Redesigning a minibinder for bacterial thioredoxin, one round at a time

The target is thioredoxin from bacteria, possibly a single domain of it: MSVPHLTTADYEQKVGDYKKVDKWTFKGERPCLVDFYTTWCVYCKNLNPILDDLKKEFAGKVDFYKVDLDKEPKLEEAYNIRTVPTLLLCRADGSYKQMLGTVSKLELKKIIEKELL

The starting binder is a minibinder of 93 residues: QSPVRRALHIVRRTPAEQKMAMLGRVLGGGLGPREAARAVLRNIDFIPPDKRPLLRELMREVEQDPRDLREFVRELREDYRVLERLRRENRQQ

This is the structural model for those sequences.
Amino acid sequence: MSVPHLTTADYEQKVGDYKKVDKWTFKGERPCLVDFYTTWCVYCKNLNPILDDLKKEFAGKVDFYKVDLDKEPKLEEAYNIRTVPTLLLCRADGSYKQMLGTVSKLELKKIIEKELL
Amino acid sequence: QSPVRRALHIVRRTPAEQKMAMLGRVLGGGLGPREAARAVLRNIDFIPPDKRPLLRELMREVEQDPRDLREFVRELREDYRVLERLRRENRQQ
Repeated sequence: MSVPHLTTADYEQKVGDYKKVDKWTFKGERPCLVDFYTTWCVYCKNLNPILDDLKKEFAGKVDFYKVDLDKEPKLEEAYNIRTVPTLLLCRADGSYKQMLGTVSKLELKKIIEKELL
Repeated sequence: QSPVRRALHIVRRTPAEQKMAMLGRVLGGGLGPREAARAVLRNIDFIPPDKRPLLRELMREVEQDPRDLREFVRELREDYRVLERLRRENRQQ
């Protein structure tokens, strides 16, 4: 199953309250990675197969989501997304790290292990 | 939403490496705010084609108010600093 896409409402149910990013109550059972993208972005498209593979490799340990910035401006504003693709690495304790999504699968796998596990 | 924020959101749709290249040209040297803002339009090829007409319109509005103009350029400088840091962090993994 490919990485699911979230609306702002889905995000609030599955990840947390975007209006309180510093005091977020985590809604899931495990840390997650959120990919902020636009449909015209080539680098964003290149990331898709990488995220599909990592979703399988980290099943049960890390959840994966995508957000279309053109459809979800409230999430863009809440996280101050400055470019595409941007990844949020969201920890269960409510902290998060923002990173550029222009990375190899191997690099991203190491980052996930270091920052989320 | 202000014309500055709307213009920034359009510029933020540029992928990181392309945005860094554009902002290096826009913010390079000691350009004043007006020249920096005009440089954004001179480098409009970095902006997604479907967003270019709206960006041109918004930049006309931004240039009419000196406070907006300074805010826009200040936000571009901050974006550049943050993206530079994020790119360095990716390389240093």

The structures are modelled, and whether a change raises, lowers or preserves binding was also judged by computation, not measured.

Round 1. p.Ala16Gln changes a small residue on the binder's helix 2, and the design ranks worse than the starting binder. Ala16 rests against the target's Thr83 and Leu100, while its backbone hydrogen-bonds to Thr83. With Gln16 those contacts are gone, and the side chain lies against Thr102 instead. A likely reason is size: the longer side chain seems not to fit where alanine did. The starting binder remains the running best.

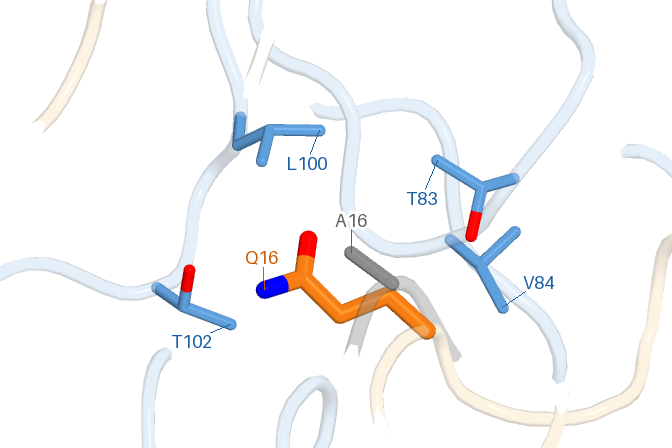
Binder replacement p.Ala16Gln, with the old side chain in gray, the new one in orange, and target residues Thr83, Val84, Leu100 and Thr102 in blue. Only one of the repeated predictions is pictured each time, with dashes for its possible hydrogen bonds; a bond that most other predictions lack is treated as absent in the text.

Round 2. p.Arg12Gln/p.Lys19Asp alters helices 1 and 2 together, and the pair ranks far worse. In the running best, Arg12 lies along the target's Arg82 despite their like charges and hydrogen-bonds to Asn80, while the Lys19 side chain hydrogen-bonds to the backbone of Arg82. The model gives no reliable placement for the double variant, so its new contacts cannot be read. Placing an acid where a base had been may contribute, but the two effects cannot be separated. The starting binder is kept.

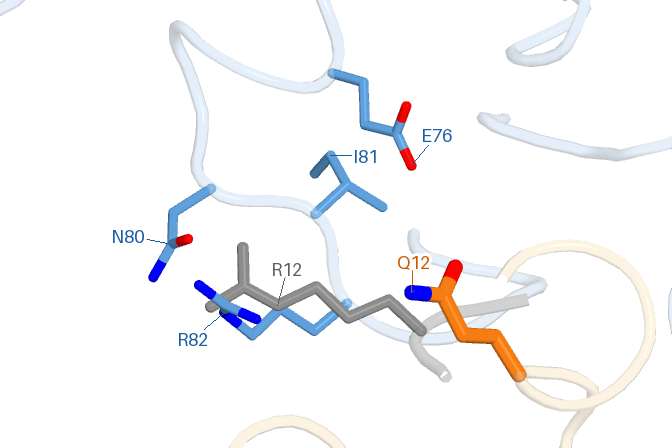
Binder replacement p.Arg12Gln near target residues Glu76, Asn80, Ile81 and Arg82.

Round 3. p.Thr14His/p.Lys19Arg falls in the loop after helix 1 and on helix 2. This version ranks worse. Yet the main contacts look unchanged: the backbone of residue 14 still hydrogen-bonds to the target's Thr83, and the side chain at 19 still reaches the backbone of Arg82. The modelled contacts therefore do not explain the drop, nor do they show which replacement is responsible. Neither is carried forward.

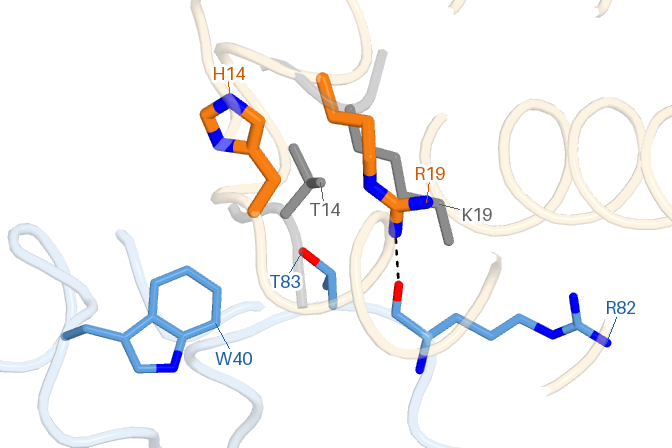
Binder replacements p.Thr14His and p.Lys19Arg near target residues Trp40, Arg82 and Thr83.

Round 4. p.Arg5Tyr/p.Arg12Gln removes two positive charges from helix 1. It ranks far worse than the running best, in which Arg5 forms a salt bridge with the target's Glu77 and Arg12 meets Asn80 and Arg82. The variant's binding position is not predicted reliably. Tyrosine cannot replace the charge pairing with Glu77, which may be part of the loss, although the change at 12 came with it. The starting binder stays in place.

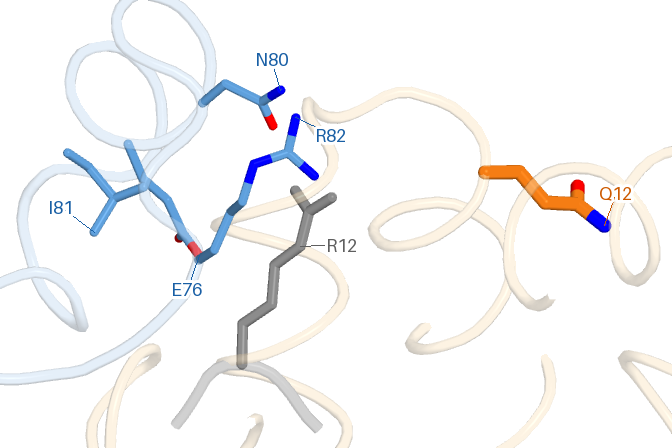
Binder replacement p.Arg12Gln, laid onto the earlier design's pose, near target residues Glu76, Asn80, Ile81 and Arg82.

Round 5. p.Val82Gln puts a polar side chain on helix 5, and the result ranks worse. Val82 lies against the target's Arg82. Gln82 keeps that contact and adds hydrogen bonds to the backbone of Asn80 and Arg82, while the binder's Arg87 newly touches Leu100. On paper this is a richer set of contacts, so they do not account for the lower rank. It is a useful warning that counting new hydrogen bonds does not predict the outcome. Val82 stays.

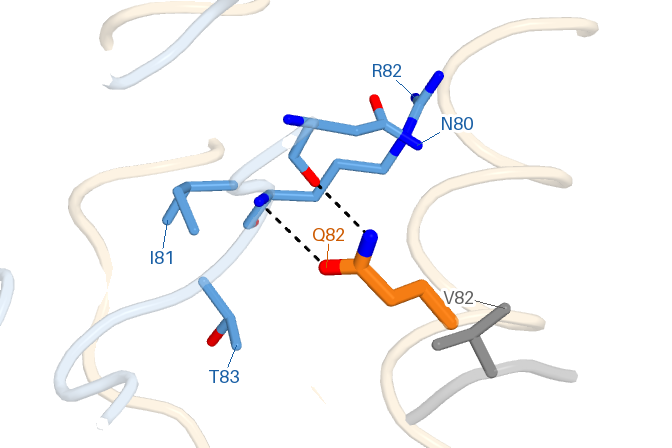
Binder replacement p.Val82Gln near target residues Asn80, Ile81, Arg82 and Thr83.

Round 6. p.Asn90Tyr introduces a large aromatic ring near the end of helix 5, and the design ranks far worse. The Asn90 side chain hydrogen-bonds to the backbone of the target's Leu100. Tyr90 loses that bond and lies against Met99 and Ile111 instead. The added apolar contact apparently does not repay the lost polar one. The running best keeps Asn90.

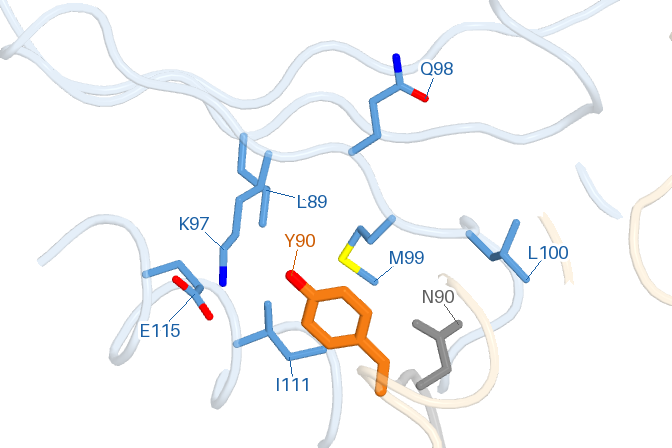
Binder replacement p.Asn90Tyr among target residues Leu89, Lys97, Gln98, Met99, Leu100, Ile111 and Glu115.

Round 7. p.Thr14Val/p.Glu63Met changes the loop after helix 1 and a helix 4 residue that has no steady contact with the target. Overall it ranks level with the running best. The backbone of residue 14 keeps its hydrogen bond to the target's Thr83, which does not depend on the side chain, and this may be why valine is tolerated. Arg87 also gains contact with Leu100. With no improvement, neither replacement is carried forward.

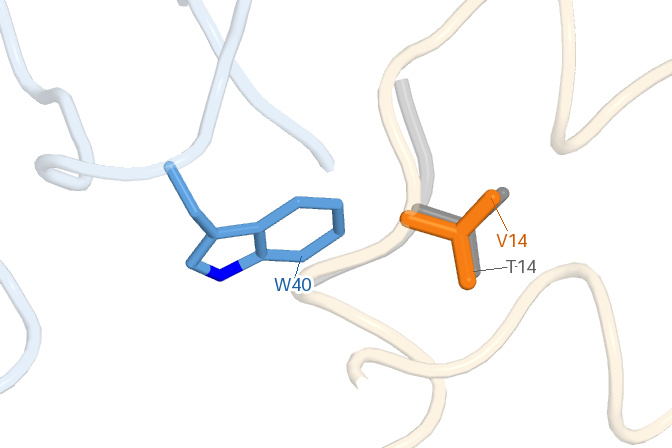
Binder replacement p.Thr14Val near target residue Trp40.

Round 8. p.Ala16Leu/p.Leu86Glu enlarges a residue on helix 2 and places a negative charge on helix 5. The combination ranks far worse. Before the change, Ala16 sits by the target's Thr83 and Leu100, and Leu86 also rests against Leu100. The prediction no longer settles on a dependable interface. A charged group facing apolar Leu100 is a plausible problem, but the bulkier residue 16 could matter too. The starting binder is still the running best.

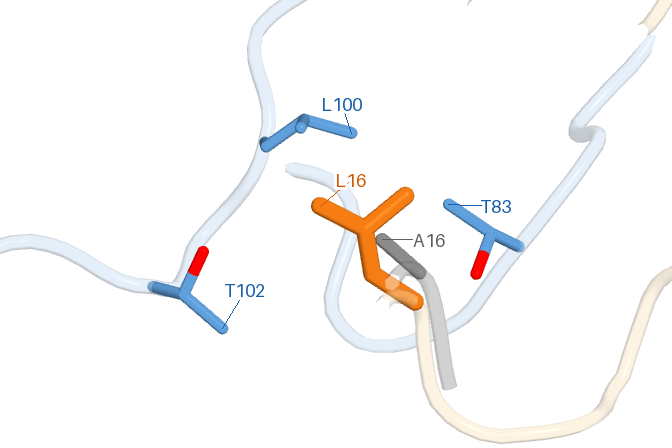
Binder replacement p.Ala16Leu, laid onto the earlier design's pose, near target residues Thr83, Leu100 and Thr102.

Round 9. p.Ala16Gly trims the same helix 2 position to the smallest residue, and the design ranks about the same. The side-chain contacts with the target's Thr83 and Leu100 disappear, but the backbone hydrogen bond to Thr83 remains and another forms with the backbone of Val84. Glycine's small size probably lets the backbones stay close. As it brings no gain, Ala16 is retained.

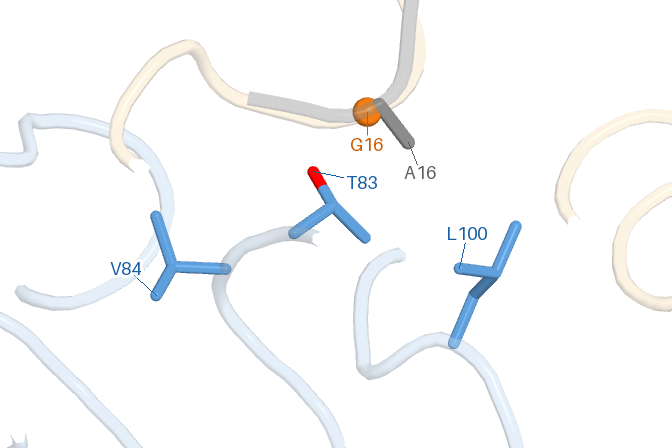
Binder replacement p.Ala16Gly near target residues Thr83, Val84 and Leu100.

Round 10. p.Lys19Asn shortens a side chain on helix 2 and removes its charge. Its rank is essentially unchanged. Lys19 hydrogen-bonds to the backbone of the target's Arg82, whereas Asn19 only grazes that residue. This suggests that the bond contributes little to the predicted binding. Lys19 stays in the running best.

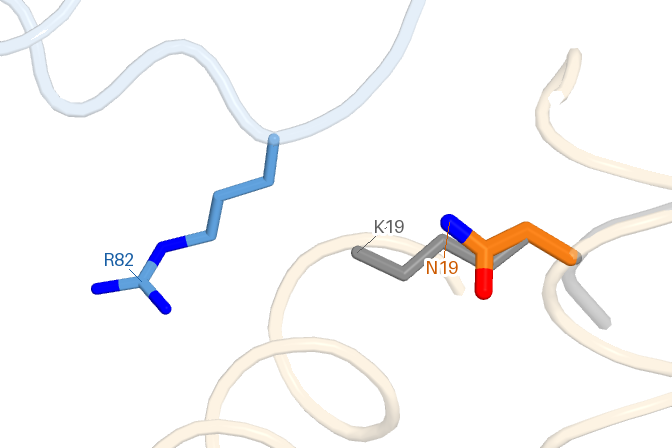
Binder replacement p.Lys19Asn beside target residue Arg82.

Round 11. p.Thr14Gln/p.Asp79Val pairs a loop change with the loss of an acid on helix 5, and it ranks far worse. In the running best, Asp79 forms a salt bridge with the target's Arg82, and the backbone of Thr14 hydrogen-bonds to Thr83. No trustworthy pose emerges for the variant. Valine cannot pair with a positive charge, a likely part of the loss, though Gln14 is not cleared of blame. Both original residues remain.

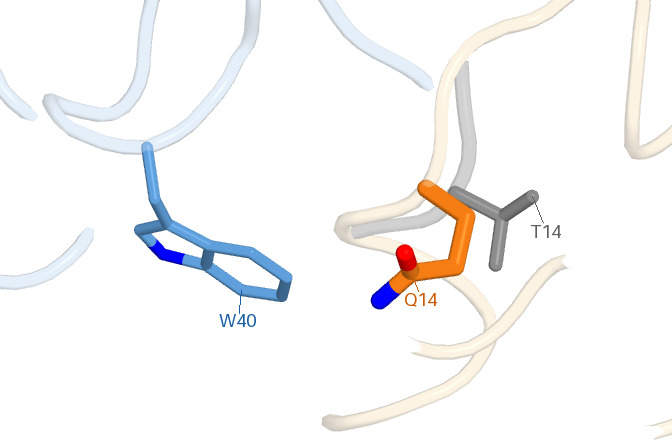
Binder replacement p.Thr14Gln near target residue Trp40.

Round 12. p.Arg12Gln/p.Thr14Ser changes helix 1 and the loop that follows it. The pair ranks far worse. Arg12 had been lying against the target's Arg82 and hydrogen-bonding to Asn80, with the Thr14 backbone bonded to Thr83. Again the variant lacks a reliable predicted interface. Gln12 is shorter and uncharged, so it may not replace arginine's reach, but Ser14 changed at the same time. The starting binder carries on.

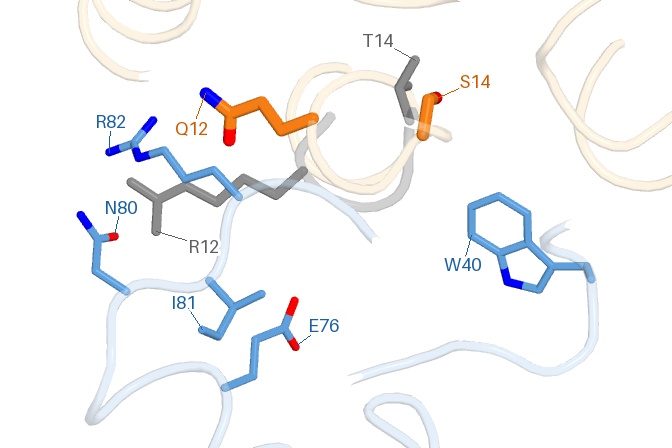
Binder replacements p.Arg12Gln and p.Thr14Ser near target residues Trp40, Glu76, Asn80, Ile81 and Arg82.

Round 13. p.Lys19Gln/p.Leu83Ile alters helices 2 and 5, and this design ranks better, so both replacements enter the running best. Gln19 keeps the hydrogen bond to the backbone of the target's Arg82, and Ile83 still rests against Thr83. Elsewhere, His9 gains a hydrogen bond to Glu76 and Arg87 touches Leu100. The replacements preserve the local chemistry, polar at 19 and apolar at 83, but the gain cannot be assigned to either one.

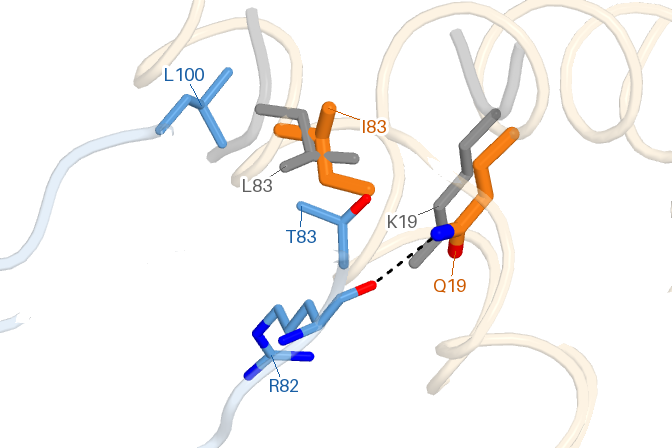
Binder replacements p.Leu83Ile and p.Lys19Gln near target residues Arg82, Thr83 and Leu100.

Round 14. p.Gln1Ala shortens the first residue, which has no steady contact with the target. The design ranks level with the new running best. His9 loses its hydrogen bond to the target's Glu76, but without a visible penalty. A position so far from any lasting contact would be expected to matter little. Gln1 is kept.

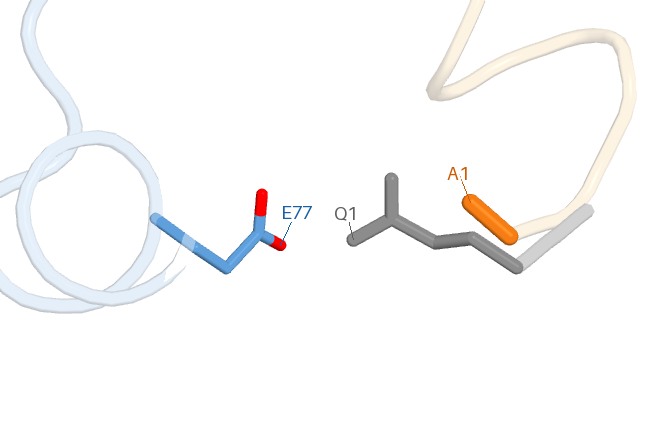
Binder replacement p.Gln1Ala, with target residue Glu77 shown.

Round 15. p.Arg12Met/p.Ala16Tyr makes helix 1 less charged and helix 2 bulkier, and it ranks worse. Met12 touches the target's Arg82 and Thr83, while Tyr16 reaches Leu100 and Thr102. In exchange, the backbone hydrogen bonds from residues 14 and 16 to Thr83 are lost, along with salt bridges from Arg5 to Glu77 and Arg13 to Glu76. The large tyrosine may push the backbones apart, though Met12 could share the blame. The design from round 13 is retained.

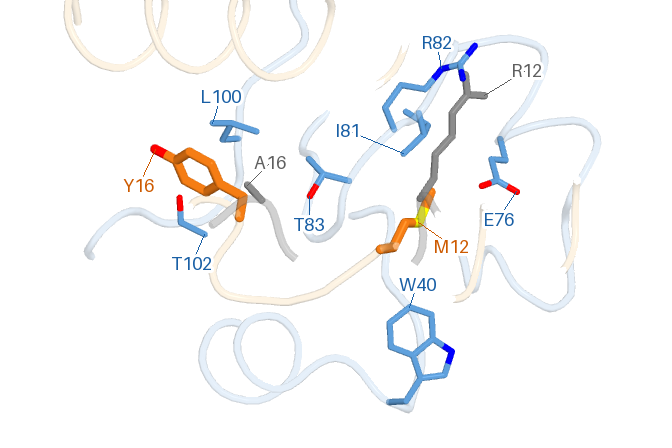
Binder replacements p.Arg12Met and p.Ala16Tyr among target residues Trp40, Glu76, Ile81, Arg82, Thr83, Leu100 and Thr102.

Round 16. p.Arg12Ile/p.Gln93Glu joins an apolar residue on helix 1 to an acid in the binder's last loop. It ranks far worse. Ile12 still touches the target's Arg82 and also meets Glu76. Gln93 had rested against Ile111, but Glu93 instead sits near Glu107, another negative charge. That repulsion may hurt, although the change at 12 cannot be set aside. Neither replacement is carried forward.

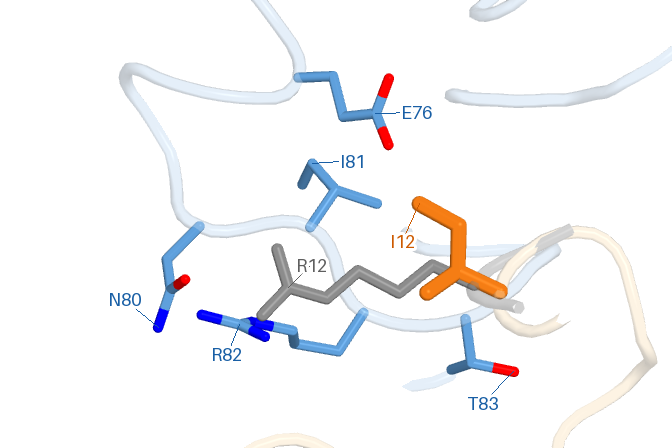
Binder replacement p.Arg12Ile near target residues Glu76, Asn80, Ile81, Arg82 and Thr83.

Round 17. p.Arg13Gly strips a long, charged side chain from helix 1, and the design ranks better, becoming the running best. Arg13 had formed salt bridges with the target's Asp70 and Glu76 and touched Thr38 and Leu69. Gly13 makes only slight contacts. However, His9 now reaches Leu69 and hydrogen-bonds to Asp70, and the backbone of Arg12 bonds to that of Val84. Removing the bulk may give these neighbors room, which would explain how losing two salt bridges can accompany a gain.

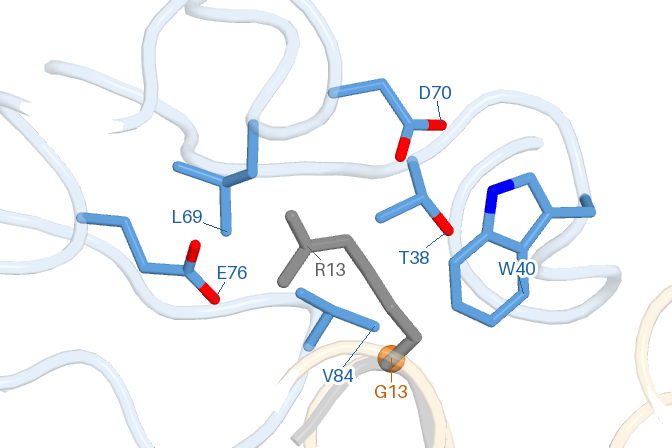
Binder replacement p.Arg13Gly near target residues Thr38, Trp40, Leu69, Asp70, Glu76 and Val84.

Round 18. p.Ile83Glu swaps an apolar residue on helix 5 for an acid, and the design ranks worse. Ile83 rests against the target's Thr83, a contact that Glu83 nearly loses. The backbone hydrogen bonds from Thr14 and Ala16 to Thr83 also vanish, though Ala16 finds a new one with Val84. A charged side chain is probably a poor substitute for an apolar one here. Ile83 stays.

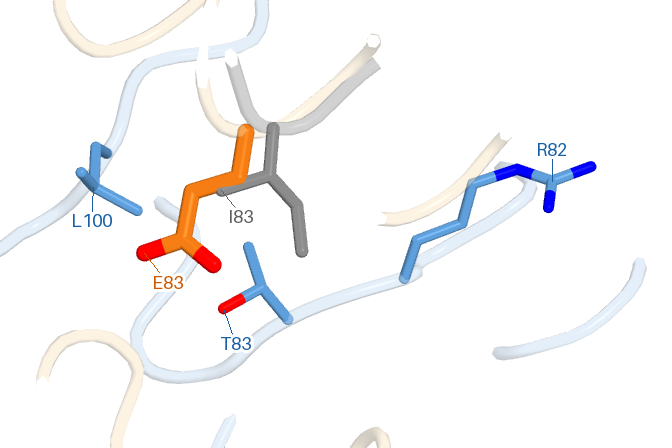
Binder replacement p.Ile83Glu near target residues Arg82, Thr83 and Leu100.

Round 19. p.Lys51Asn/p.Leu86Arg changes helices 4 and 5, and the pair ranks far worse. Lys51 had rested against the target's Trp40; Asn51 hydrogen-bonds to that residue's backbone. Leu86 had touched Leu100, but Arg86 turns to Gln98, making contact and a hydrogen bond. Losing the apolar match with Leu100 is a plausible cause, though Asn51 may contribute. The design from round 17 remains the running best.

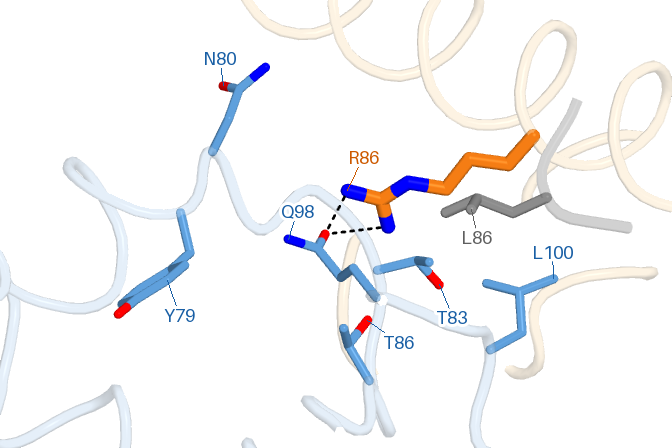
Binder replacement p.Leu86Arg among target residues Tyr79, Asn80, Thr83, Thr86, Gln98 and Leu100.

The overall best is the round 17 design, which carries p.Arg13Gly, p.Lys19Gln and p.Leu83Ile and ranks far better than the starting binder: QSPVRRALHIVRGTPAEQQMAMLGRVLGGGLGPREAARAVLRNIDFIPPDKRPLLRELMREVEQDPRDLREFVRELREDYRVIERLRRENRQQ

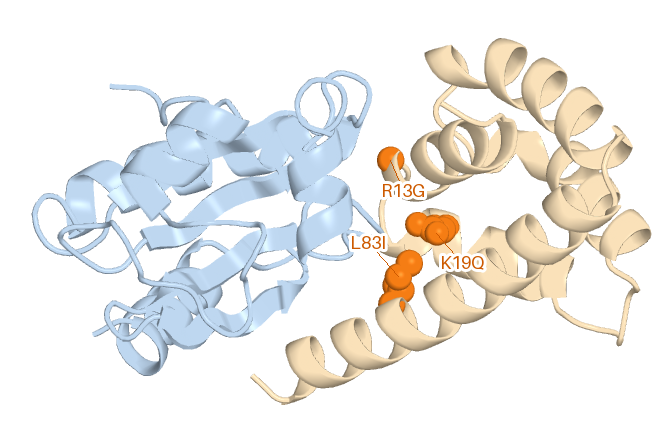
The whole modelled complex, with thioredoxin in pale blue, the binder in pale orange, and the side chains that differ from the starting binder as orange spheres.

What this target wants from a binder, as far as the predictions favor anything, is a close fit around Thr83, with apolar and polar contacts each in their place. Position 16 should stay small: alanine and glycine rank alike, glutamine ranks worse, and leucine and tyrosine appear only in losing pairs. At 14, the backbone bond to Thr83 seems to matter more than the side chain, since valine is tolerated in a pair, yet keeping that bond does not guarantee a good rank.

Helix 5 favors apolar residues at 82 and 83. Leucine at 86 suits Leu100, and both charged replacements there fail, though always with a partner. Asparagine at 90 is worth keeping for its bond to the backbone of Leu100. An acid at 79 suits Arg82, but its loss was tested only alongside another change.

On helix 1, every replacement of Arg12 ranks lower, always in company, so keeping arginine is the cautious choice. Glycine at 13 is favored, with His9 facing Leu69, Asp70 and Glu76. Position 19 is more forgiving: asparagine is neutral, and glutamine belongs to a winning pair. Avoid bulk at 16, charge at 83 and an aromatic ring at 90, and be wary of an acid at 93, near Glu107. Above all, do not judge a replacement by its new contacts alone.